Side-chain swaps in a minibinder against a PaaI family thioesterase

The target, a PaaI family thioesterase from Pseudomonadota: MPVLMDASQLEAFLRDEFPEAQANVTVKVDAVGEGRITVRALVDQRHLRPGNIVSGPTLMWLADCGTYLLILSQIGKVAQAVTTNLNINFLRPGMAGRDLIGEARVLKMGQRLVVAEMTIYSEGLAEPIAHVTLTYSIPPRAKDGVK

The starting minibinder, 76 residues long: DLYYFKQFTLNIDADEFNRKVAELPENSSTTMPAGKDLTLEIIRENGLIYQILKFKDGREYRFPGGKSSLFFLLYN

The two are predicted to dock like this:
């Protein structure tokens, strides 16, 4: 099934609703499909800690932002989504000079809860730098036609 | 390597969060638990909701203000 919001619409949503976040960490959508998204974060000096290593909070933002975009792509614009759980494992250093690539998928799309995961890579490198699981609380939907 | 063994967990009660946001007056702040040794501060300013994660050791992660609630953004 086609997604309800494509990459261009998701990027426009970020620009319109979260311009400060996009100015701080620019997130792009490389691909989006059924239950999956590939997002990219552009990394510069602001996102690095000593040792030219990507900061943990930058990785956390990509995971939270990218998974939110995934949810929007699947069910459309929701008024209020709350991240209720995020667990991140930092597996290896993310190095300067490469974009971050987040590969996310929906594990369970429930009526009120969505569970997803994202694996984060440095662009062009096969070994993941972080793995994240996330749970979002979303508003109840009238999808079934029940009021 | 310490980087390899670092884990971070956030845990937010969605009903408490939504209630606190709904009750929060302009130019006010409130707090709630956000997991082990973590507190979330929620601020309403200029009609926007800002969020700050506060660690027991004094570190703070600030989320940007927006029309929708999202968690996480670090920019000290």
């Amino acid at each position: 099934m086609p997604v309800l919001m494509d990459a261009s619409q998701l990027e426009a949503f970020l620009r319109d609703e979260f311009p400060e976040a996009q100015a701080n960490v620019t997130v792009k959508v490389d691909a989006v499909g059924e239950g999956r998204i590939t997002v990219r974060a552009l990394v510069d000096q602001r996102h690095l800690r000593p040792g030219n290593i990507v900061s943990g909070p930058t990785l956390m933002w990509l995971a939270d932002c990218g998974t939110y975009l995934l949810i929007l792509s699947q069910i459309g614009k929701v008024a209020q989504a709350v991240t209720t759980n995020l667990n991140i494992n930092f597996l290896r250093p993310g190095m300067a000079g490469r974009d971050l690539i987040g590969e996310a998928r929906v594990l369970k799309m429930g009526q009120r809860l969505v569970v997803a995961e994202m694996t984060i890579y440095s662009e062009g490198l096969a070994e993941p730098i972080a793995h994240v699981t996330l749970t979002y609380s979303i508003p109840p939907r009238a999808k079934d036609g029940v009021k | 390597d310490l980087y390899y063994f670092k884990q971070f967990t956030l845990n937010i009660d969605a009903d408490e969060f939504n209630r606190k946001v709904a009750e929060l007056p302009e130019n006010s702040s409130t707090t709630m638990p956000a997991g082990k040794d973590l507190t979330l501060e929620i601020i309403r300013e200029n009609g926007l909701i800002y969020q700050i994660l506060k660690f027991k050791d004094g570190r703070e992660y600030r989320f940007p203000g927006g029309k929708s609630s999202l968690f996480f953004l670090l920019y000290n």

The site centers on a target strand running from V82 to F90. The binder lays its first strand alongside it, with backbone hydrogen bonds joining binder K6, F8, L10 and I12 to target F90, I88, L86 and T84, respectively. The binder's N-terminal loop lies near target I53 and P93, while its C-terminal portion reaches target helices bearing E20, A21, N24, P57 and Y68.

All structures and binding outcomes here come from computation, not measurement. Each variant is built on, and compared with, the parent sequence, meaning the best design up to that point. Swaps always name binder residues.

1. Y3→F and D15→P. Binder Y3, in the N-terminal loop, rests against target I53, F90, R92 and P93, whereas binder D15, in the first helix, has no lasting contact with the target. The variant scores about level with the parent sequence, which stays in place. Neither new residue holds a steady contact, but binder K67 gains a hydrogen bond to the backbone of target D16, and binder F72 meets target W61. These gains may offset what the loop gives up.

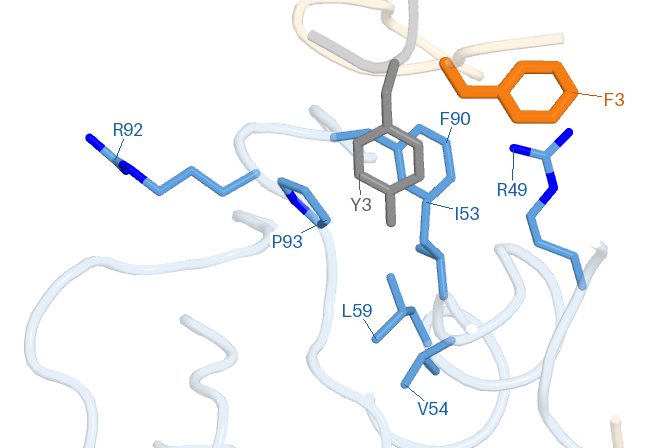
Binder Y3→F near target I53, F90, R92 and P93, with the old side chain gray, the new one orange and target residues blue. These views use one predicted model apiece and draw its polar contacts as dashes; some don't hold up in repeat predictions, and the text doesn't count them.

2. S68→H and Y75→F. Both are loop positions: binder S68 grazes target E17 and F18, and binder Y75 lies against target N24. The pair is predicted to be harmless but brings no advantage, so it is not kept. The histidine contacts target F13 and hydrogen-bonds to target E17, while the phenylalanine sits against target P57. A new hydrogen bond need not improve a design, perhaps because exposed polar groups already have partners in water.

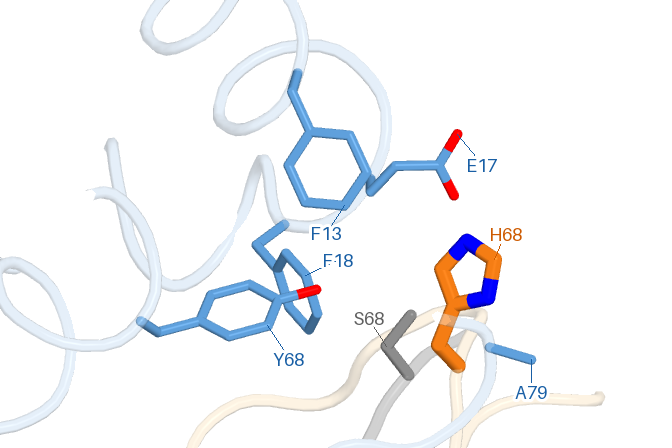
Binder S68→H with target F13, E17 and F18.

3. K6→H and L10→Q. Binder K6 and L10 touch target F90 and L86, respectively, and pair with their backbones. This variant underperforms in silico and is set aside. Both new residues preserve those interactions, so the contacts do not explain the loss. One possibility is that glutamine's polar amide is a poor neighbor for the hydrophobic target L86, although the histidine could also be responsible.

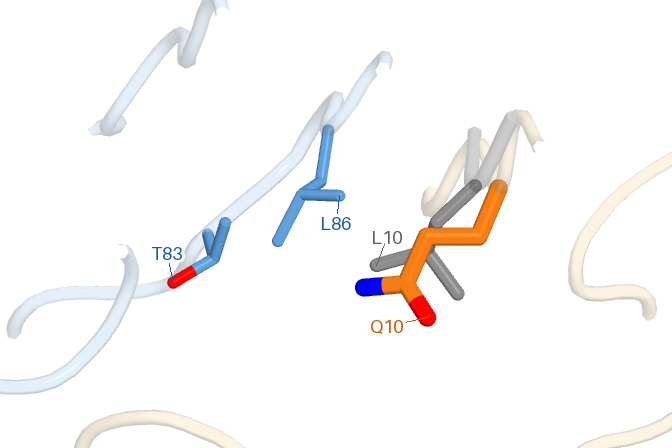
Binder L10→Q with target T83 and L86.

4. T9→Y. Binder T9 sits in the first strand and hydrogen-bonds to target N87. The result is a predicted loss, and threonine stays. Tyrosine leans against target N87 and forms its hydrogen bond with target N85 instead. Threonine is small and β-branched, a shape that favors strands, and the large ring may suit this position less well.

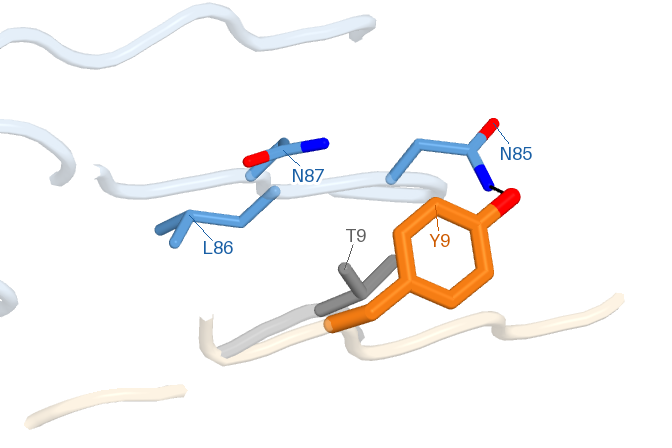
Binder T9→Y beside target N85, L86 and N87.

5. Y3→L and T9→V. In the parent sequence, Y3 touches target I53, F90, R92 and P93, and T9 bonds to target N87. The score is essentially unchanged, and neither swap is carried forward. The binder shifts, with leucine meeting target R49, valine touching target N87, and binder Y50 hydrogen-bonding to target E20. Valine has threonine's shape without its hydroxyl, so shape may matter more than the hydrogen bond at position 9, though the accompanying swap clouds the comparison.

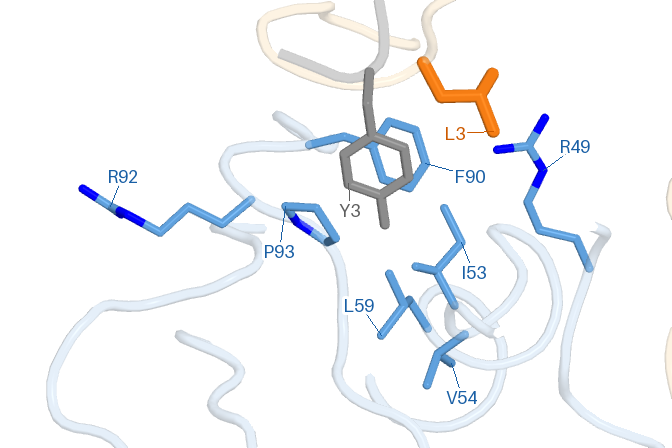
Binder Y3→L among target R49, I53, F90, R92 and P93.

6. N11→H and F17→Y. Binder N11, in the first strand, only brushes target T84 and N85, and binder F17, in the first helix, rests on target V82. The variant roughly ties with the parent sequence and does not replace it. Histidine hydrogen-bonds to the backbone of target T84, and tyrosine maintains the contact with target V82, probably because it offers the same six-membered ring.

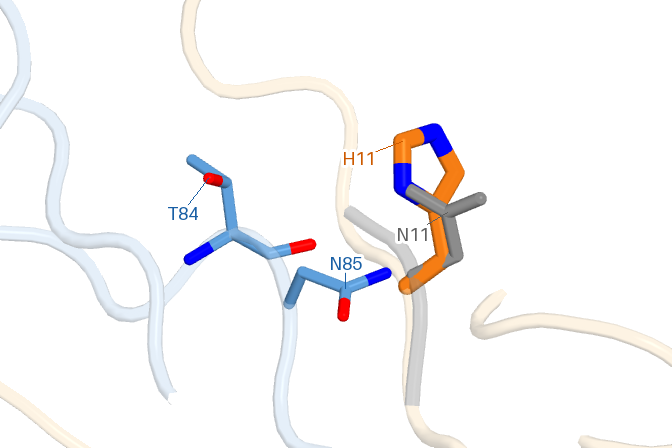
Binder N11→H with target T84 and N85.

7. F72→V. This binder loop residue makes glancing contact with target W61 and D64. The swap is predicted to be neutral and is not retained. Valine settles against target F18 and W61. A smaller hydrophobic side chain seems able to fit beside these aromatic residues without adding much.

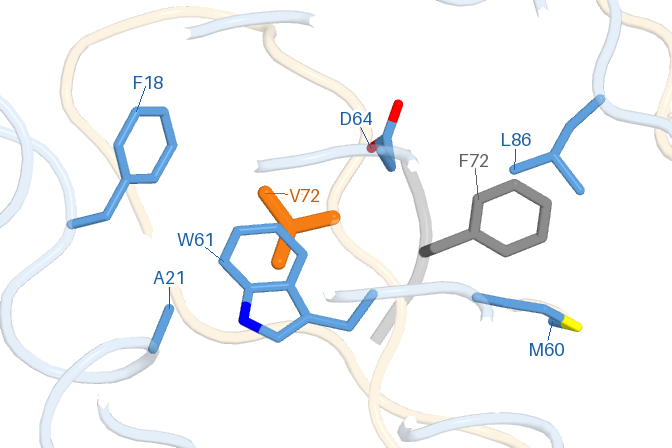
Binder F72→V near target F18, W61 and D64.

8. F5→P. Binder F5 lies in the loop leading into the first strand, just within reach of target F90. The variant scores above the parent sequence and takes its place. Proline itself only skims target F90 and L91, while binder Y4 gains contact with target F90 and binder Y3 leaves target R92 and P93. Because proline restricts the backbone, the benefit plausibly comes from shaping the loop.

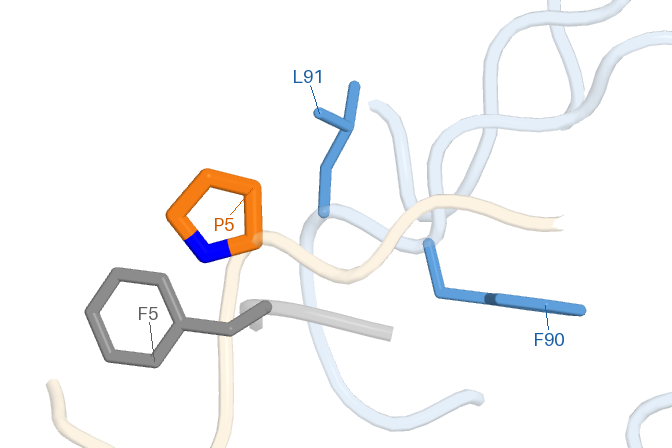
Binder F5→P beside target F90 and L91.

9. N18→R. Binder N18, in the first helix, has marginal contact with target Q80 and V82. The variant is neither superior nor inferior by the score, so asparagine remains. In a shifted pose, arginine hydrogen-bonds to the backbones of target Q80 and S137 and to the S137 side chain, and it touches target V82 and P139. The cost of ordering and desolvating a long, charged side chain may cancel these gains.

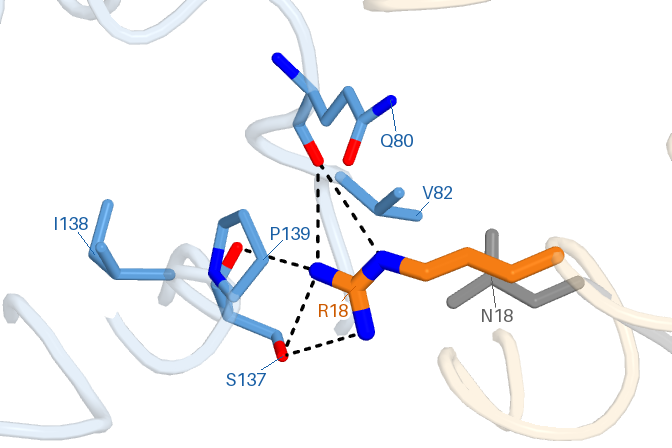
Binder N18→R with target Q80, V82, S137 and P139.

10. I12→Q. Binder I12, in the first strand, pairs with the backbone of target T84. The swap is predicted to be harmful and is dropped. Glutamine keeps that pairing and adds a hydrogen bond to the backbone of target T83, but binder L10 loses its packing against target L86, and binder N11 loses a hydrogen bond to target N85. The hydrophobic, β-branched isoleucine probably helps seat this stretch of strand.

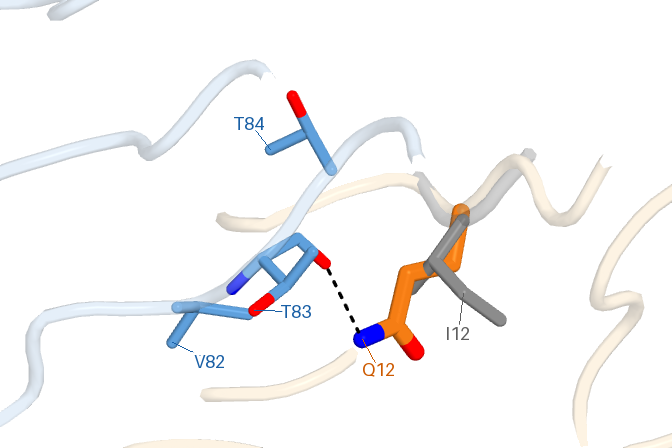
Binder I12→Q with target V82, T83 and T84.

11. F8→L and G65→P. Binder F8 presses against target M60 and I88 from the first strand, and binder G65, in a loop, lightly touches target F18 and E20. This is a large predicted gain, and both swaps join P5 in the parent sequence. Leucine retains phenylalanine's contacts, while proline makes a backbone hydrogen bond with target A21 and lies against target N24. The binder also shifts, bringing its Y4 against target I53 and L59 and into a hydrogen bond with the backbone of target V54. A smaller hydrophobic residue and a stiffer loop may allow a closer fit, but neither swap can be credited separately.

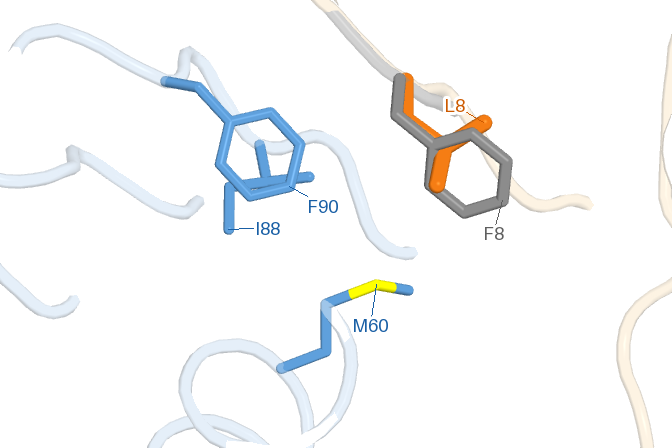
Binder F8→L with target M60, I88 and F90.

12. L8→H and N76→Y. Binder L8 contacts target M60 and I88, while the binder's last residue, N76, has no persistent target partner. The variant scores far below the parent sequence and is discarded. Histidine keeps the backbone bond to target I88 but trades the packing against M60 and I88 for target F90. Binder Y4 also loses its contacts with target G56 and G94. The new tyrosine finds no steady partner, making a polar ring at a hydrophobic spot the likelier cause, though the pair does not isolate it.

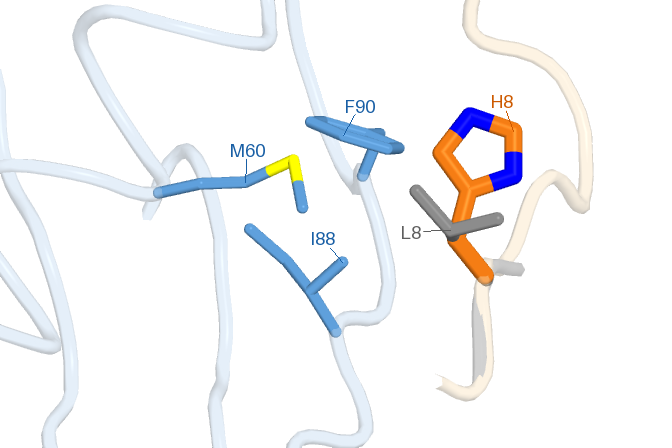
Binder L8→H with target M60, I88 and F90.

13. L8→S. The same leucine, lying against target M60 and I88, is now changed alone. A large predicted loss follows, and leucine stays. Serine preserves the backbone bond to target I88 but none of the packing. The pose shifts, with binder Y4 leaving target G56 and L59 and binder L48 leaving target E20. Strand pairing appears insufficient here without a side chain large and nonpolar enough to cover the hydrophobic patch.

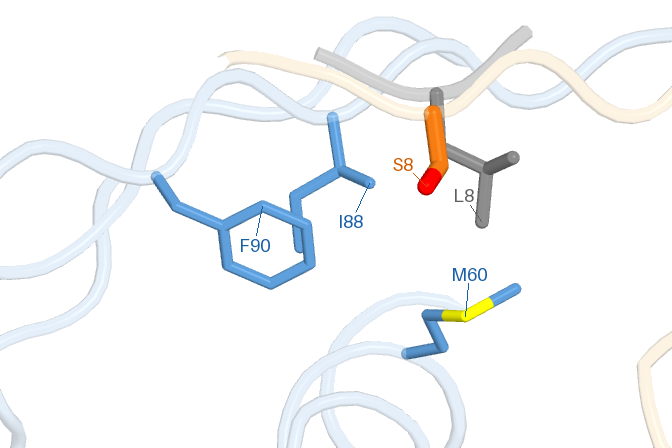
Binder L8→S with target M60, I88 and F90.

14. K6→M and L53→W. Binder K6 pairs with the backbone of target F90, and binder L53, in the fourth strand, grazes target M60. The variant is far inferior by the score, and neither swap is kept. Methionine retains the pairing and adds packing against target F90, whereas tryptophan makes no stable target contact. As the binder moves, its Y3 and Y4 lose target I53, and Y4 exchanges its bond to target V54 for contacts with target L91 and R92. The bulky tryptophan may disturb the binder's fold or seating, but the methionine cannot be cleared.

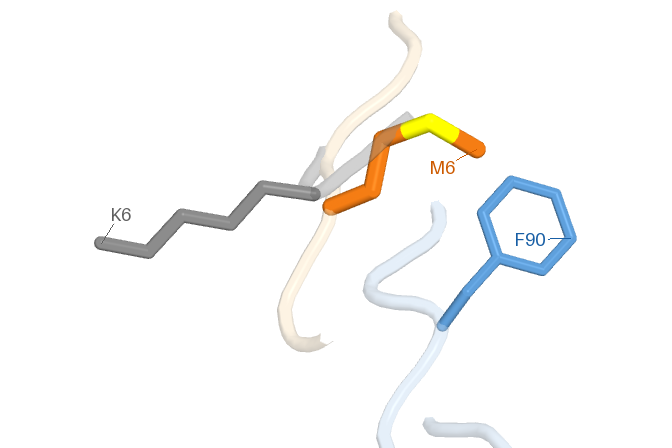
Binder K6→M beside target F90.

15. F17→W. Binder F17 reaches from the first helix to target V82. The variant scores below the parent sequence, so phenylalanine is retained. Tryptophan fails to hold that contact, and binder P64 loses touch with target V25. Since tyrosine is tolerated in variant 6, the likely problem is the size and shape of the fused rings.

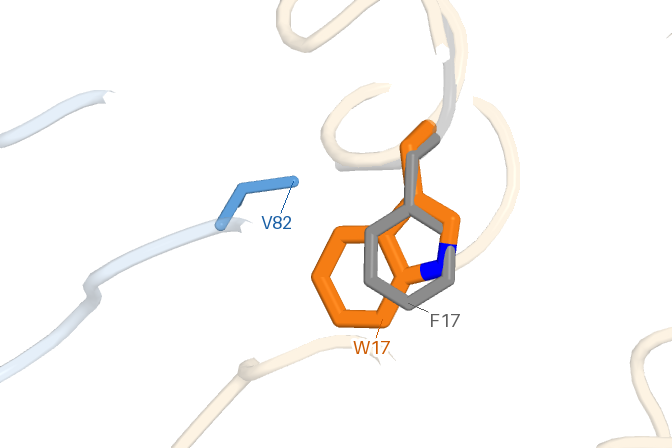
Binder F17→W beside target V82.

16. L48→Q. Binder L48, in the fourth strand, lies against target E20. The swap underperforms in silico and is left out. Glutamine has no lasting target contact, and binder P64 and P65 lose interactions with target V25 and with target A21 and N24, respectively. Leucine may rest on the nonpolar stem of the glutamate and help hold the binder's proline loop against this helix.

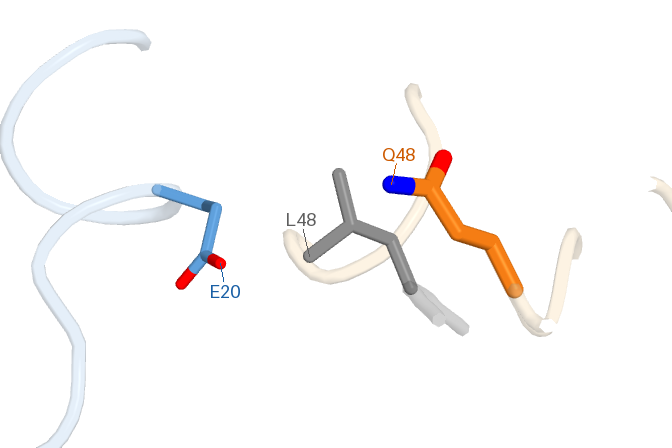
Binder L48→Q beside target E20.

The best design overall is variant 11, which carries F5→P, F8→L and G65→P. It scores far above the starting design, and its interface is predicted with confidence.

Its sequence: DLYYPKQLTLNIDADEFNRKVAELPENSSTTMPAGKDLTLEIIRENGLIYQILKFKDGREYRFPPGKSSLFFLLYN

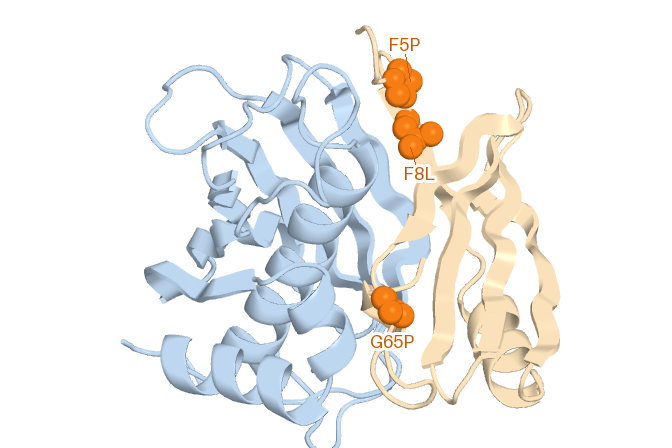
The whole final complex, with the target pale blue, the binder pale orange and the side chains that differ from the start as orange spheres.

What does this target want from a binder? The predictions favor a strand paired along target T84 to F90 and supported by hydrophobic side chains. The clearest requirement is at binder position 8, where the best design sets leucine against target M60 and I88. Binder L10 and I12 are also worth preserving, as is a small β-branched residue at position 9. Binder Q7, T9 and N11 supply polar partners for target N85, N87 and N89.

Around that strand, the predictions favor proline at binder position 5, a phenylalanine-sized ring at position 17 against target V82, and leucine at position 48 against target E20. The best model also sets binder Y4 among target I53, L59 and F90, binder Y61 and F63 against target P57 and M60, and binder F71 against target F18, W61 and Y68. Binder P65 meets target A21 and N24, though its predicted benefit is seen only together with L8.

The predictions disfavor polar replacements at binder positions 8, 12 and 48, tyrosine at 9 and tryptophan at 17. They also disfavor K6→H with L10→Q, and K6→M with L53→W, without apportioning blame within either pair. Extra hydrogen bonds at the edge of the site bring no predicted gain in these variants, so the priority is to preserve the strand pairing and the hydrophobic fit around it.